# Minibinder against an FHA domain-containing protein: substitutions along the interface

The target is an FHA domain-containing protein from a Chloroflexota bacterium, and the sequence below may be a single domain of it.

Target: MIKCPYCNYENPEGEKLCIKCGLPLSTSITQEGSTRRLEKPSDMVKHPRWGTARLGEERKLLLHIRGYDRPLVVNLTDQLILGRYDTNTGEMPDIDLDAYGAQEHGVSRQHAVIMVAEDALKVMDLGSANATYMNGQKLMAHQARILRDGDELRLGDLHIRVNFA

Starting minibinder, 82 residues: GPAEEARDEEQFRRMLKKARSLVQQDPDVALRALRIAHRNFGNARSRRLRRLIRIFLRWMRRLHGTPEIEAAIAEFERALAQ

Co-folded model of the target and the binder:
């Protein structure tokens, strides 16, 4: 049994959220990204899949956010808005980057969108305050660009490498 | 009363704030969060709290969209509509 640190309710082992209050049972430091250890993958030194726009059959993206060793796995839909939670209105982007320091990195609440078109992806900046860059090139607001496997996006100062799964 | 409604809204905001990252990463955690939120807030009548819950449900639907999550959302929406 694990006692909830917020409401003291006893929870079964293996629960990630307190079944009474819904708060996380793990009190681990959520900002410990500085200690994460990326494996030394020889595959990252080699990028044989340069620029493919073809989606995998699972229709998933892996978002490798700089400073964090675990990628965010995202199921693709027609479009996915990347941004951060709006505490005033309660509005959510489809992919909430708050946990990755989005505000400190200058990420807008609705910063960029990834859109599915047939068997390819496109990315478009939504008029963000600090812009979106793809592979070092600034994207013009509201102009879609083809997103390929392995492309690096930068939303403000937040770096995200995108892999297709 | 108003004080209980304010506590419920604060509790929901706190749950969402603390659990968002896990919910986003794991659809099984998302389903558990939906069921906990339904139990704790399914009788919400505050206009502000109900709006926050509907935003949460829309996010869950777009993010994960599994049959189990859709069913849990539908039950929660029915409870809010009473």
């Amino acid at each position: 049994m694990i006692k909830c640190p917020y409401c003291n309710y006893e929870n079964p082992e293996g629960e990630k959220l307190c079944i009474k209050c819904g708060l996380p049972l793990s009190t681990s430091i959520t900002q410990e990204g500085s200690t994460r250890r990326l494996e030394k993958p020889s595959d990252m030194v080699k990028h044989p899949r340069w620029g493919t726009a073809r989606l995998g059959e699972e229709r998933k993206l892996l978002l490798h956010i700089r400073g964090y060793d675990r990628p965010l796995v995202v199921n693709l839909t027609d479009q996915l808005i990347l941004g951060r939670y709006d505490t005033n209105t309660g509005e959510m982007p489809d992919i909430d980057l708050d946990a990755y320091g989005a505000q400190e990195h200058g990420v807008s609440r609705q910063h960029a969108v990834i859109m599915v078109a047939e068997d390819a992806l496109k990315v478009m900046d939504l008029g963000s305050a600090n812009a979106t860059y793809m592979n070092g090139q600034k994207l013009m607001a509201h102009q879609a660009r083809i997103l390929r496997d392995g492309d690096e996006l930068r939303l403000g100062d937040l770096h995200i490498r995108v892999n297709f799964a | 009363g108003p004080a209980e409604e304010a506590r419920d809204e604060e509790q929901f905001r706190r749950m969402l704030k603390k659990a968002r990252s896990l919910v986003q990463q794991d659809p099984d955690v998302a389903l558990r969060a939906l069921r906990i939120a339904h139990r704790n807030f399914g009788n919400a009548r505050s206009r502000r709290l109900r709006r926050l819950i509907r935003i949460f449900l829309r996010w869950m639907r777009r993010l994960h969209g599994t049959p189990e999550i859709e069913a849990a959302i539908a039950e929660f929406e029915r409870a809010l509509a009473q």

Every structure and every binding outcome on this page was computed; none was measured.

## Helix 2 facing E15–G22

Round 1 took the starting design as the baseline and made R32F/N40W, both on helix 2. Affinity annotation: a large predicted decline from the baseline, which was kept. In the baseline, the binder's R32 formed a salt bridge with the target's E15, and the side chain of N40 hydrogen-bonded to the backbone of the target's K20. The variant's own placement on the target was not predicted with confidence, so its new contacts cannot be read. Phenylalanine has no charge to offer E15, and tryptophan is far bulkier than asparagine, so either change could have hurt. The round does not separate them.

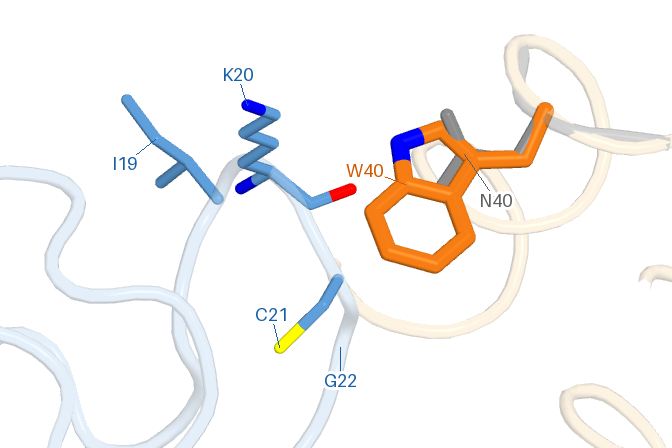
N40W on the binder, laid onto the earlier design's pose, with the old side chain in gray, the new one in orange and the target's I19, K20, C21 and G22 in blue. In every panel, a dashed line is a polar contact in that particular model; some don't hold up in repeat predictions, and the text doesn't count them.

Round 2 tested A33I, one position along helix 2 from R32. In our computational screen, it was predicted to weaken binding, so the baseline did not change. A33 had made only marginal contact with the target's L17. I33 packed against G22 of the target, and its neighbors R32 and I36 picked up contacts with L17 and C21. Helix 1 paid for this: R14 lost L23, M15 lost G22 and K18 lost P24. A likely reading is that the larger side chain took up room at the expense of helix 1.

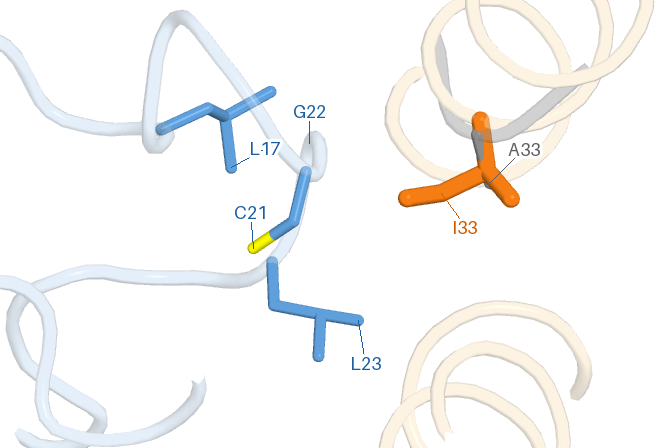
A33I on the binder, with the target's L17, C21, G22 and L23.

## Helix 1 from P24 to the acidic loop

Round 3 combined L22F on helix 1 with R62Y on helix 3. Scored the variant; the predicted verdict was strongly detrimental, and the baseline was retained. L22 had packed against the target's P24. R62 had done more: its side chain hydrogen-bonded to the backbone of Q79 and formed a salt bridge with D94. No reliable pose came out for the variant, so what F22 and Y62 did is unknown. Tyrosine cannot replace arginine's positive charge beside D94, which may be part of the loss, but L22F could have contributed as well.

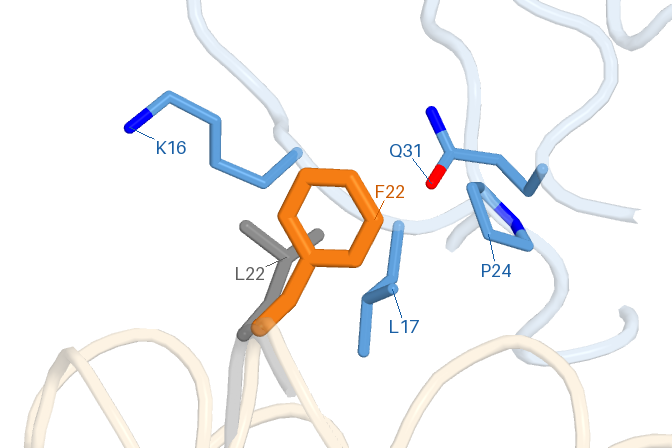
L22F on the binder, with the target's K16, L17, P24 and Q31.

Round 4 made a single substitution on helix 1, R20M. Affinity annotation: a predicted decline from the baseline, so the arginine stayed. R20 had packed against the target's Y85 and M92 while forming salt bridges with D96 and D98. The model did not place M20 dependably. Methionine is long enough to reach hydrophobic neighbors but carries no charge, so the probable cost was the pairing with the two aspartates.

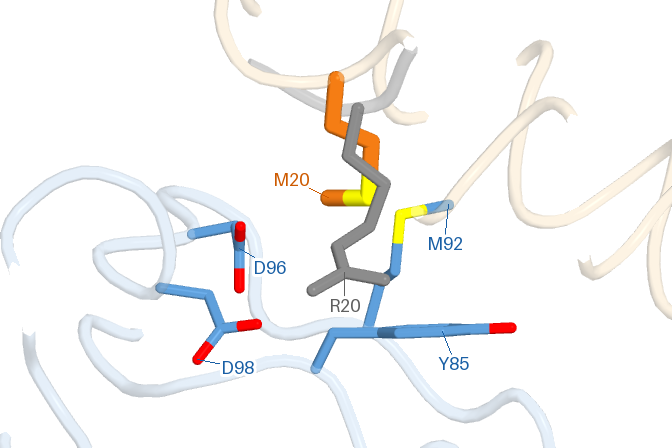
R20M on the binder, with the target's Y85, M92, D96 and D98.

Round 5 returned to the same position with R20Y. In our computational screen, this was predicted to weaken binding by a large margin, and the baseline again held. The contacts at stake were those of round 4: Y85 and M92 for packing, D96 and D98 for charge. The pose was once more too uncertain to interpret. Tyrosine is aromatic and can hydrogen-bond, but it is neutral here, which fits the idea that this spot depends on a positive charge.

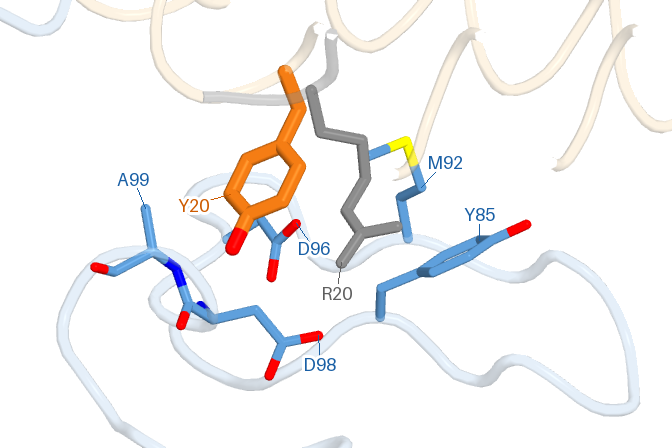
R20Y on the binder, with the target's Y85, M92, D96, D98 and A99.

## Salt bridges and edges across the three helices

Round 6 joined R32V on helix 2 with R48M on helix 3. Scored the variant; the predicted verdict was detrimental, and neither substitution was kept. R32 gave up its salt bridge with the target's E15, and V32 found no lasting contact in its place. Position 48 had no lasting contact with the target before or after. Elsewhere, L16 gained packing on M92, while W59 lost its hydrogen bond to the backbone of P93. Losing the charge opposite E15 is the most visible change at the edited sites, though R48M could still have acted indirectly.

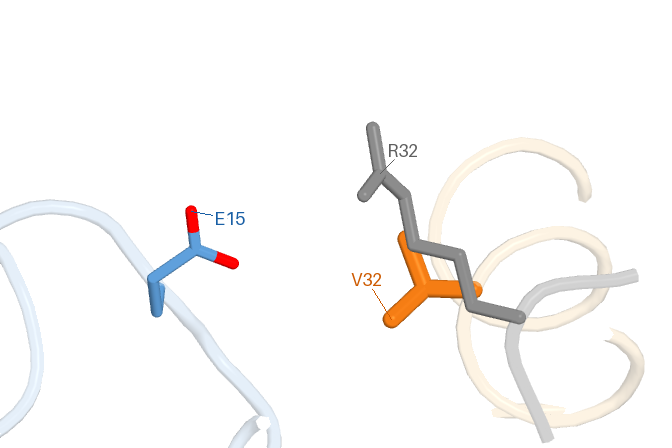
R32V on the binder, with the target's E15.

Round 7 paired R14P on helix 1 with I55M on helix 3. Affinity annotation: a predicted decline from the baseline, which carried on unaltered. R14 had packed against the target's L23, and I55 against G90 and E91. The variant's pose was not trustworthy enough to show what replaced those contacts. Proline tends to disrupt helices, so R14P is a plausible source of trouble, but the pair was never split and I55M cannot be cleared.

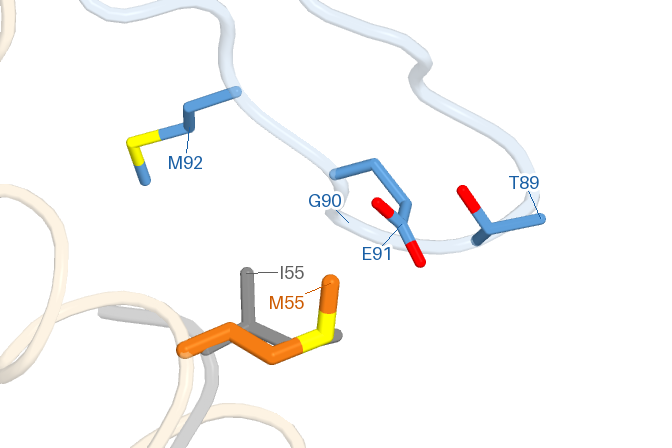
I55M on the binder, with the target's T89, G90, E91 and M92.

Round 8 combined R13V on helix 1 with L63A on helix 3. In our computational screen, the pair was predicted to weaken binding, and the baseline remained in place. R13 had only grazed Y85 and T87 of the target, and V13 held no steady contact. L63 had sat at the margin of N75, D94 and I95; at A63, the binder's backbone hydrogen-bonded to N75. At the same time, R20 lost its packing on M92 and W59 lost its hydrogen bond to the backbone of D94. Alanine's smaller side chain leaves less to bury, which may have mattered, but the two substitutions cannot be told apart.

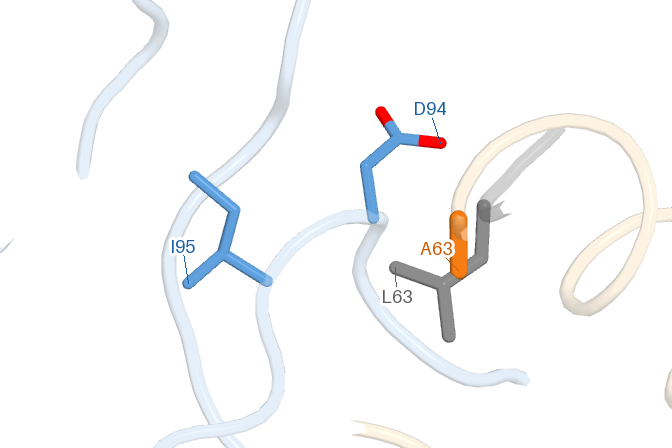
L63A on the binder, with the target's D94 and I95.

Round 9 made L16N on helix 1 together with R32K on helix 2. Scored the variant; the predicted verdict was beneficial, and both substitutions entered the baseline. L16 had packed against the target's Y85, whereas N16 came only into light contact with Y85 and M92. K32 kept the salt bridge with E15, as expected when one positively charged side chain replaces another. R20 lost its packing on M92. These contacts show why R32K might be tolerated, but they do not explain the gain, nor which substitution brought it.

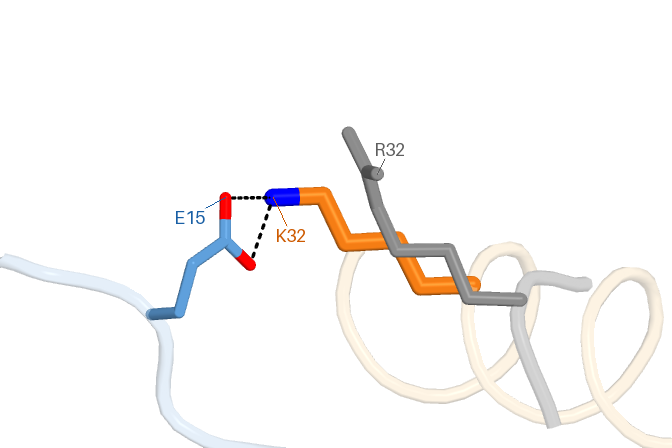
R32K on the binder, with the target's E15.

## Helix 1 at D96, and the small residues of helices 1 and 2

Round 10 placed R20Q on the new baseline. Affinity annotation: a large predicted decline from the baseline, so R20 was kept. In this baseline, R20 packed against the target's Y85 and D96 and formed a salt bridge with D96. Q20 held the same packing and hydrogen-bonded to D96. The difference was therefore mostly one of charge: glutamine is polar but neutral, and a hydrogen bond apparently did not make up for the lost salt bridge.

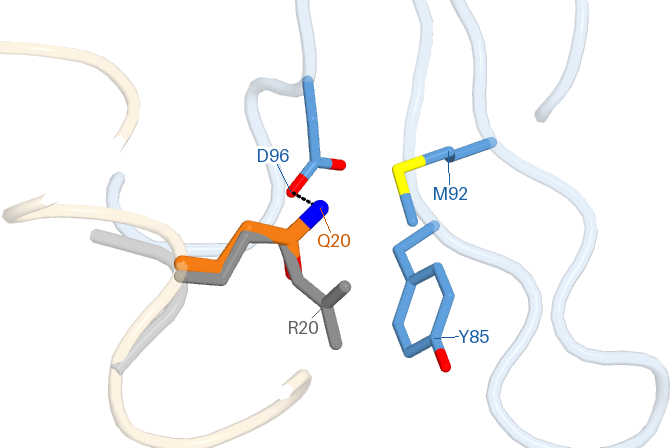
R20Q on the binder, with the target's Y85, M92 and D96.

Round 11 substituted A37L on helix 2. In our computational screen, it was predicted to strengthen binding, and L37 joined the baseline. Neither A37 nor L37 had any steady contact with the target. The one recorded change lay elsewhere, where R20 regained its packing on M92. Direct contacts do not explain the improvement; an effect within the binder itself is possible, since leucine is larger and more hydrophobic than alanine, but nothing here shows it.

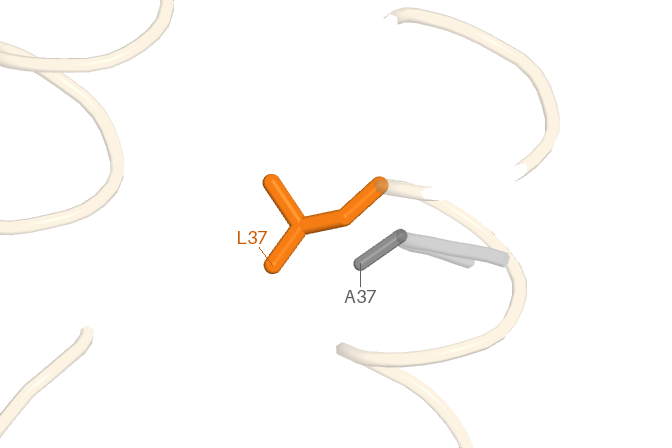
A37L on the binder, with no target residue close enough to be drawn.

Round 12 tried A19S on helix 1. Scored the variant; the predicted verdict was beneficial, and S19 was carried forward. A19 had made only slight contact with L17, G22 and P24 of the target. The side chain of S19 hydrogen-bonded to the backbone of G22. Serine is barely larger than alanine but adds a hydroxyl, so the likely benefit was a new polar contact at little cost in space.

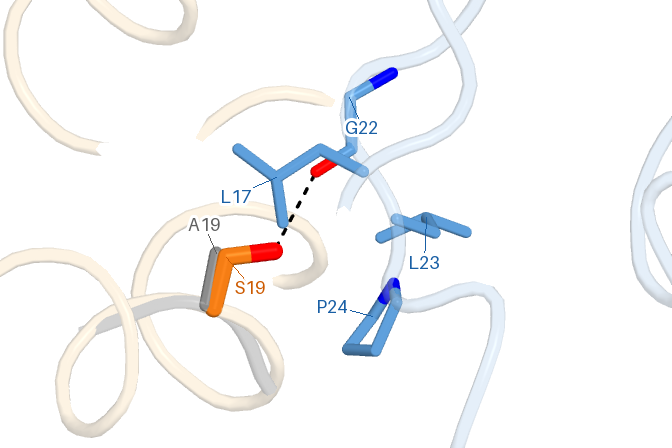
A19S on the binder, with the target's L17, G22, L23 and P24.

## Helix 1 and helix 3 around Y85–D98

Round 13 combined R20Y on helix 1 with W59K on helix 3. Affinity annotation: a large predicted decline from the baseline, which was left alone. R20 had packed on Y85 and M92 and bridged D96 and D98. Y20 instead packed on M92 and D96, and its side chain hydrogen-bonded to the backbone of P93 and D94. W59 had packed on M92 and D94 and hydrogen-bonded to the backbone of P93 and D94; K59 packed on M92 and P93 and hydrogen-bonded to the backbone of M92.

Some contacts appeared elsewhere, including a salt bridge from R62 to the target's D78. Others went: N16 lost a hydrogen bond to Y85, and R51 lost both its hydrogen bond to the backbone of T89 and its salt bridge with E91. Loss of the charge at position 20 again fits the result, while the share due to W59K is unknown.

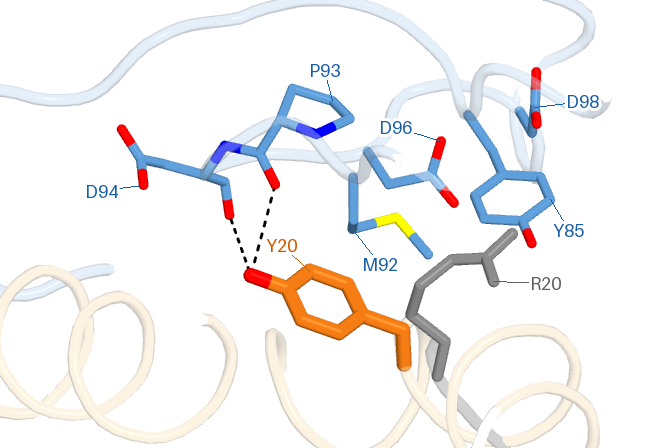
R20Y on the binder, with the target's Y85, M92, P93, D94, D96 and D98.

Round 14 reduced the same helix 1 residue to alanine, R20A. In our computational screen, this was predicted to weaken binding by a wide margin, and the arginine stayed in the baseline. A20 made only faint contact with M92 and D96, so the packing on Y85 and both salt bridges were gone. N16 also lost its hydrogen bond to Y85, R51 its hydrogen bond to the backbone of T89, and I55 its packing on G90. Alanine offers neither length nor charge, which would account for the local losses.

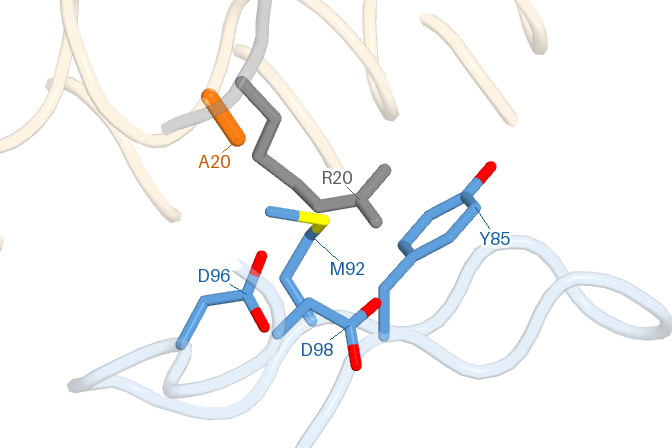
R20A on the binder, with the target's Y85, M92, D96 and D98.

Round 15 changed helix 3 with R51Y. Scored the variant; the predicted verdict was inconsequential, and R51 was retained. R51 had hydrogen-bonded to the backbone of the target's T89 and formed a salt bridge with E91. Y51 kept a hydrogen bond to E91 only. That remaining polar contact may have been enough to offset the lost charge pairing.

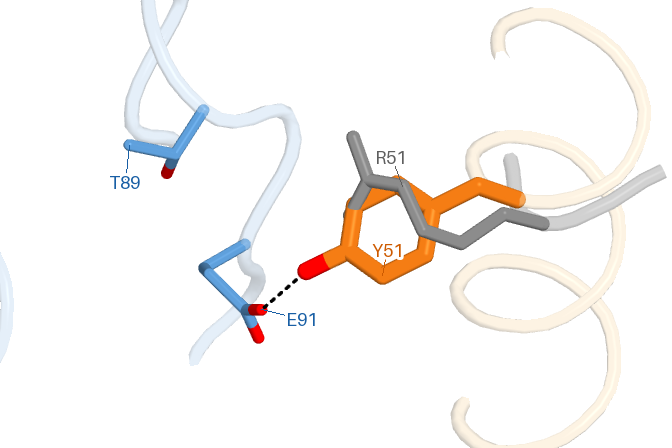
R51Y on the binder, with the target's T89 and E91.

Round 16 tested R13Q near the start of helix 1. Affinity annotation: no predicted departure from the baseline, so R13 was left in place. R13 had only skimmed T87 of the target, and Q13 only skimmed Y85. With so little contact on either side, a small effect is unsurprising.

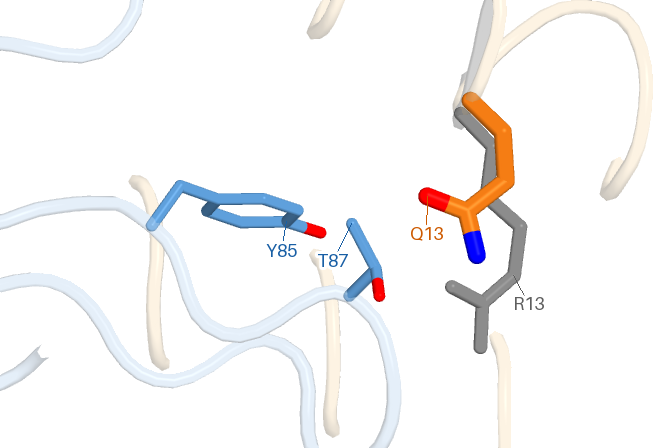
R13Q on the binder, with the target's Y85 and T87.

The best design was therefore the baseline from round 12, carrying L16N, A19S, R32K and A37L. It was predicted to bind far better than the starting design.

Final design: GPAEEARDEEQFRRMNKKSRSLVQQDPDVALKALRILHRNFGNARSRRLRRLIRIFLRWMRRLHGTPEIEAAIAEFERALAQ

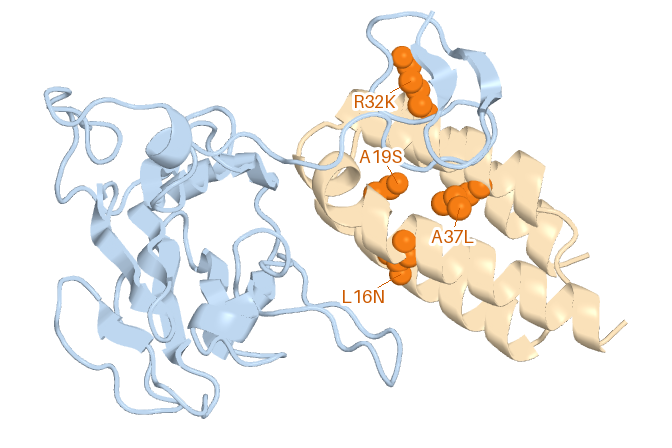
The whole final complex, with the target in pale blue, the binder in pale orange and the side chains that differ from the start as orange spheres.

## What this target wants from a binder

The predictions favor a positive charge opposite D96 and D98 above all. Arginine at position 20 also packs on Y85 and M92, and methionine, tyrosine, glutamine and alanine were all predicted to be worse there. Neither a hydrogen bond nor an aromatic ring made up for the charge; lysine was not tried.

A second positive charge, at position 32, suits E15. Lysine kept that salt bridge in an improved design, while phenylalanine and valine appeared in weaker ones, always beside another substitution. R62, next to D94, probably plays a similar part, though it was tested only together with L22F.

Near L17–P24, the predictions favor small residues on the binder. Serine at position 19 reached the backbone of G22 and helped, while isoleucine at position 33 disturbed the contacts of helix 1. N40 and R39 also hydrogen-bond to the backbone here, and bulk at position 40 looks risky, though unproven. On helix 3, W59 covers M92 and D94, but its own importance was never isolated.

Positions 13 and 51 appear more forgiving, at least toward glutamine and tyrosine respectively. Leucine at position 37 helped for reasons the contacts do not reveal. The predictions advise against neutral residues at position 20, added bulk at position 33 and, more tentatively, proline within helix 1.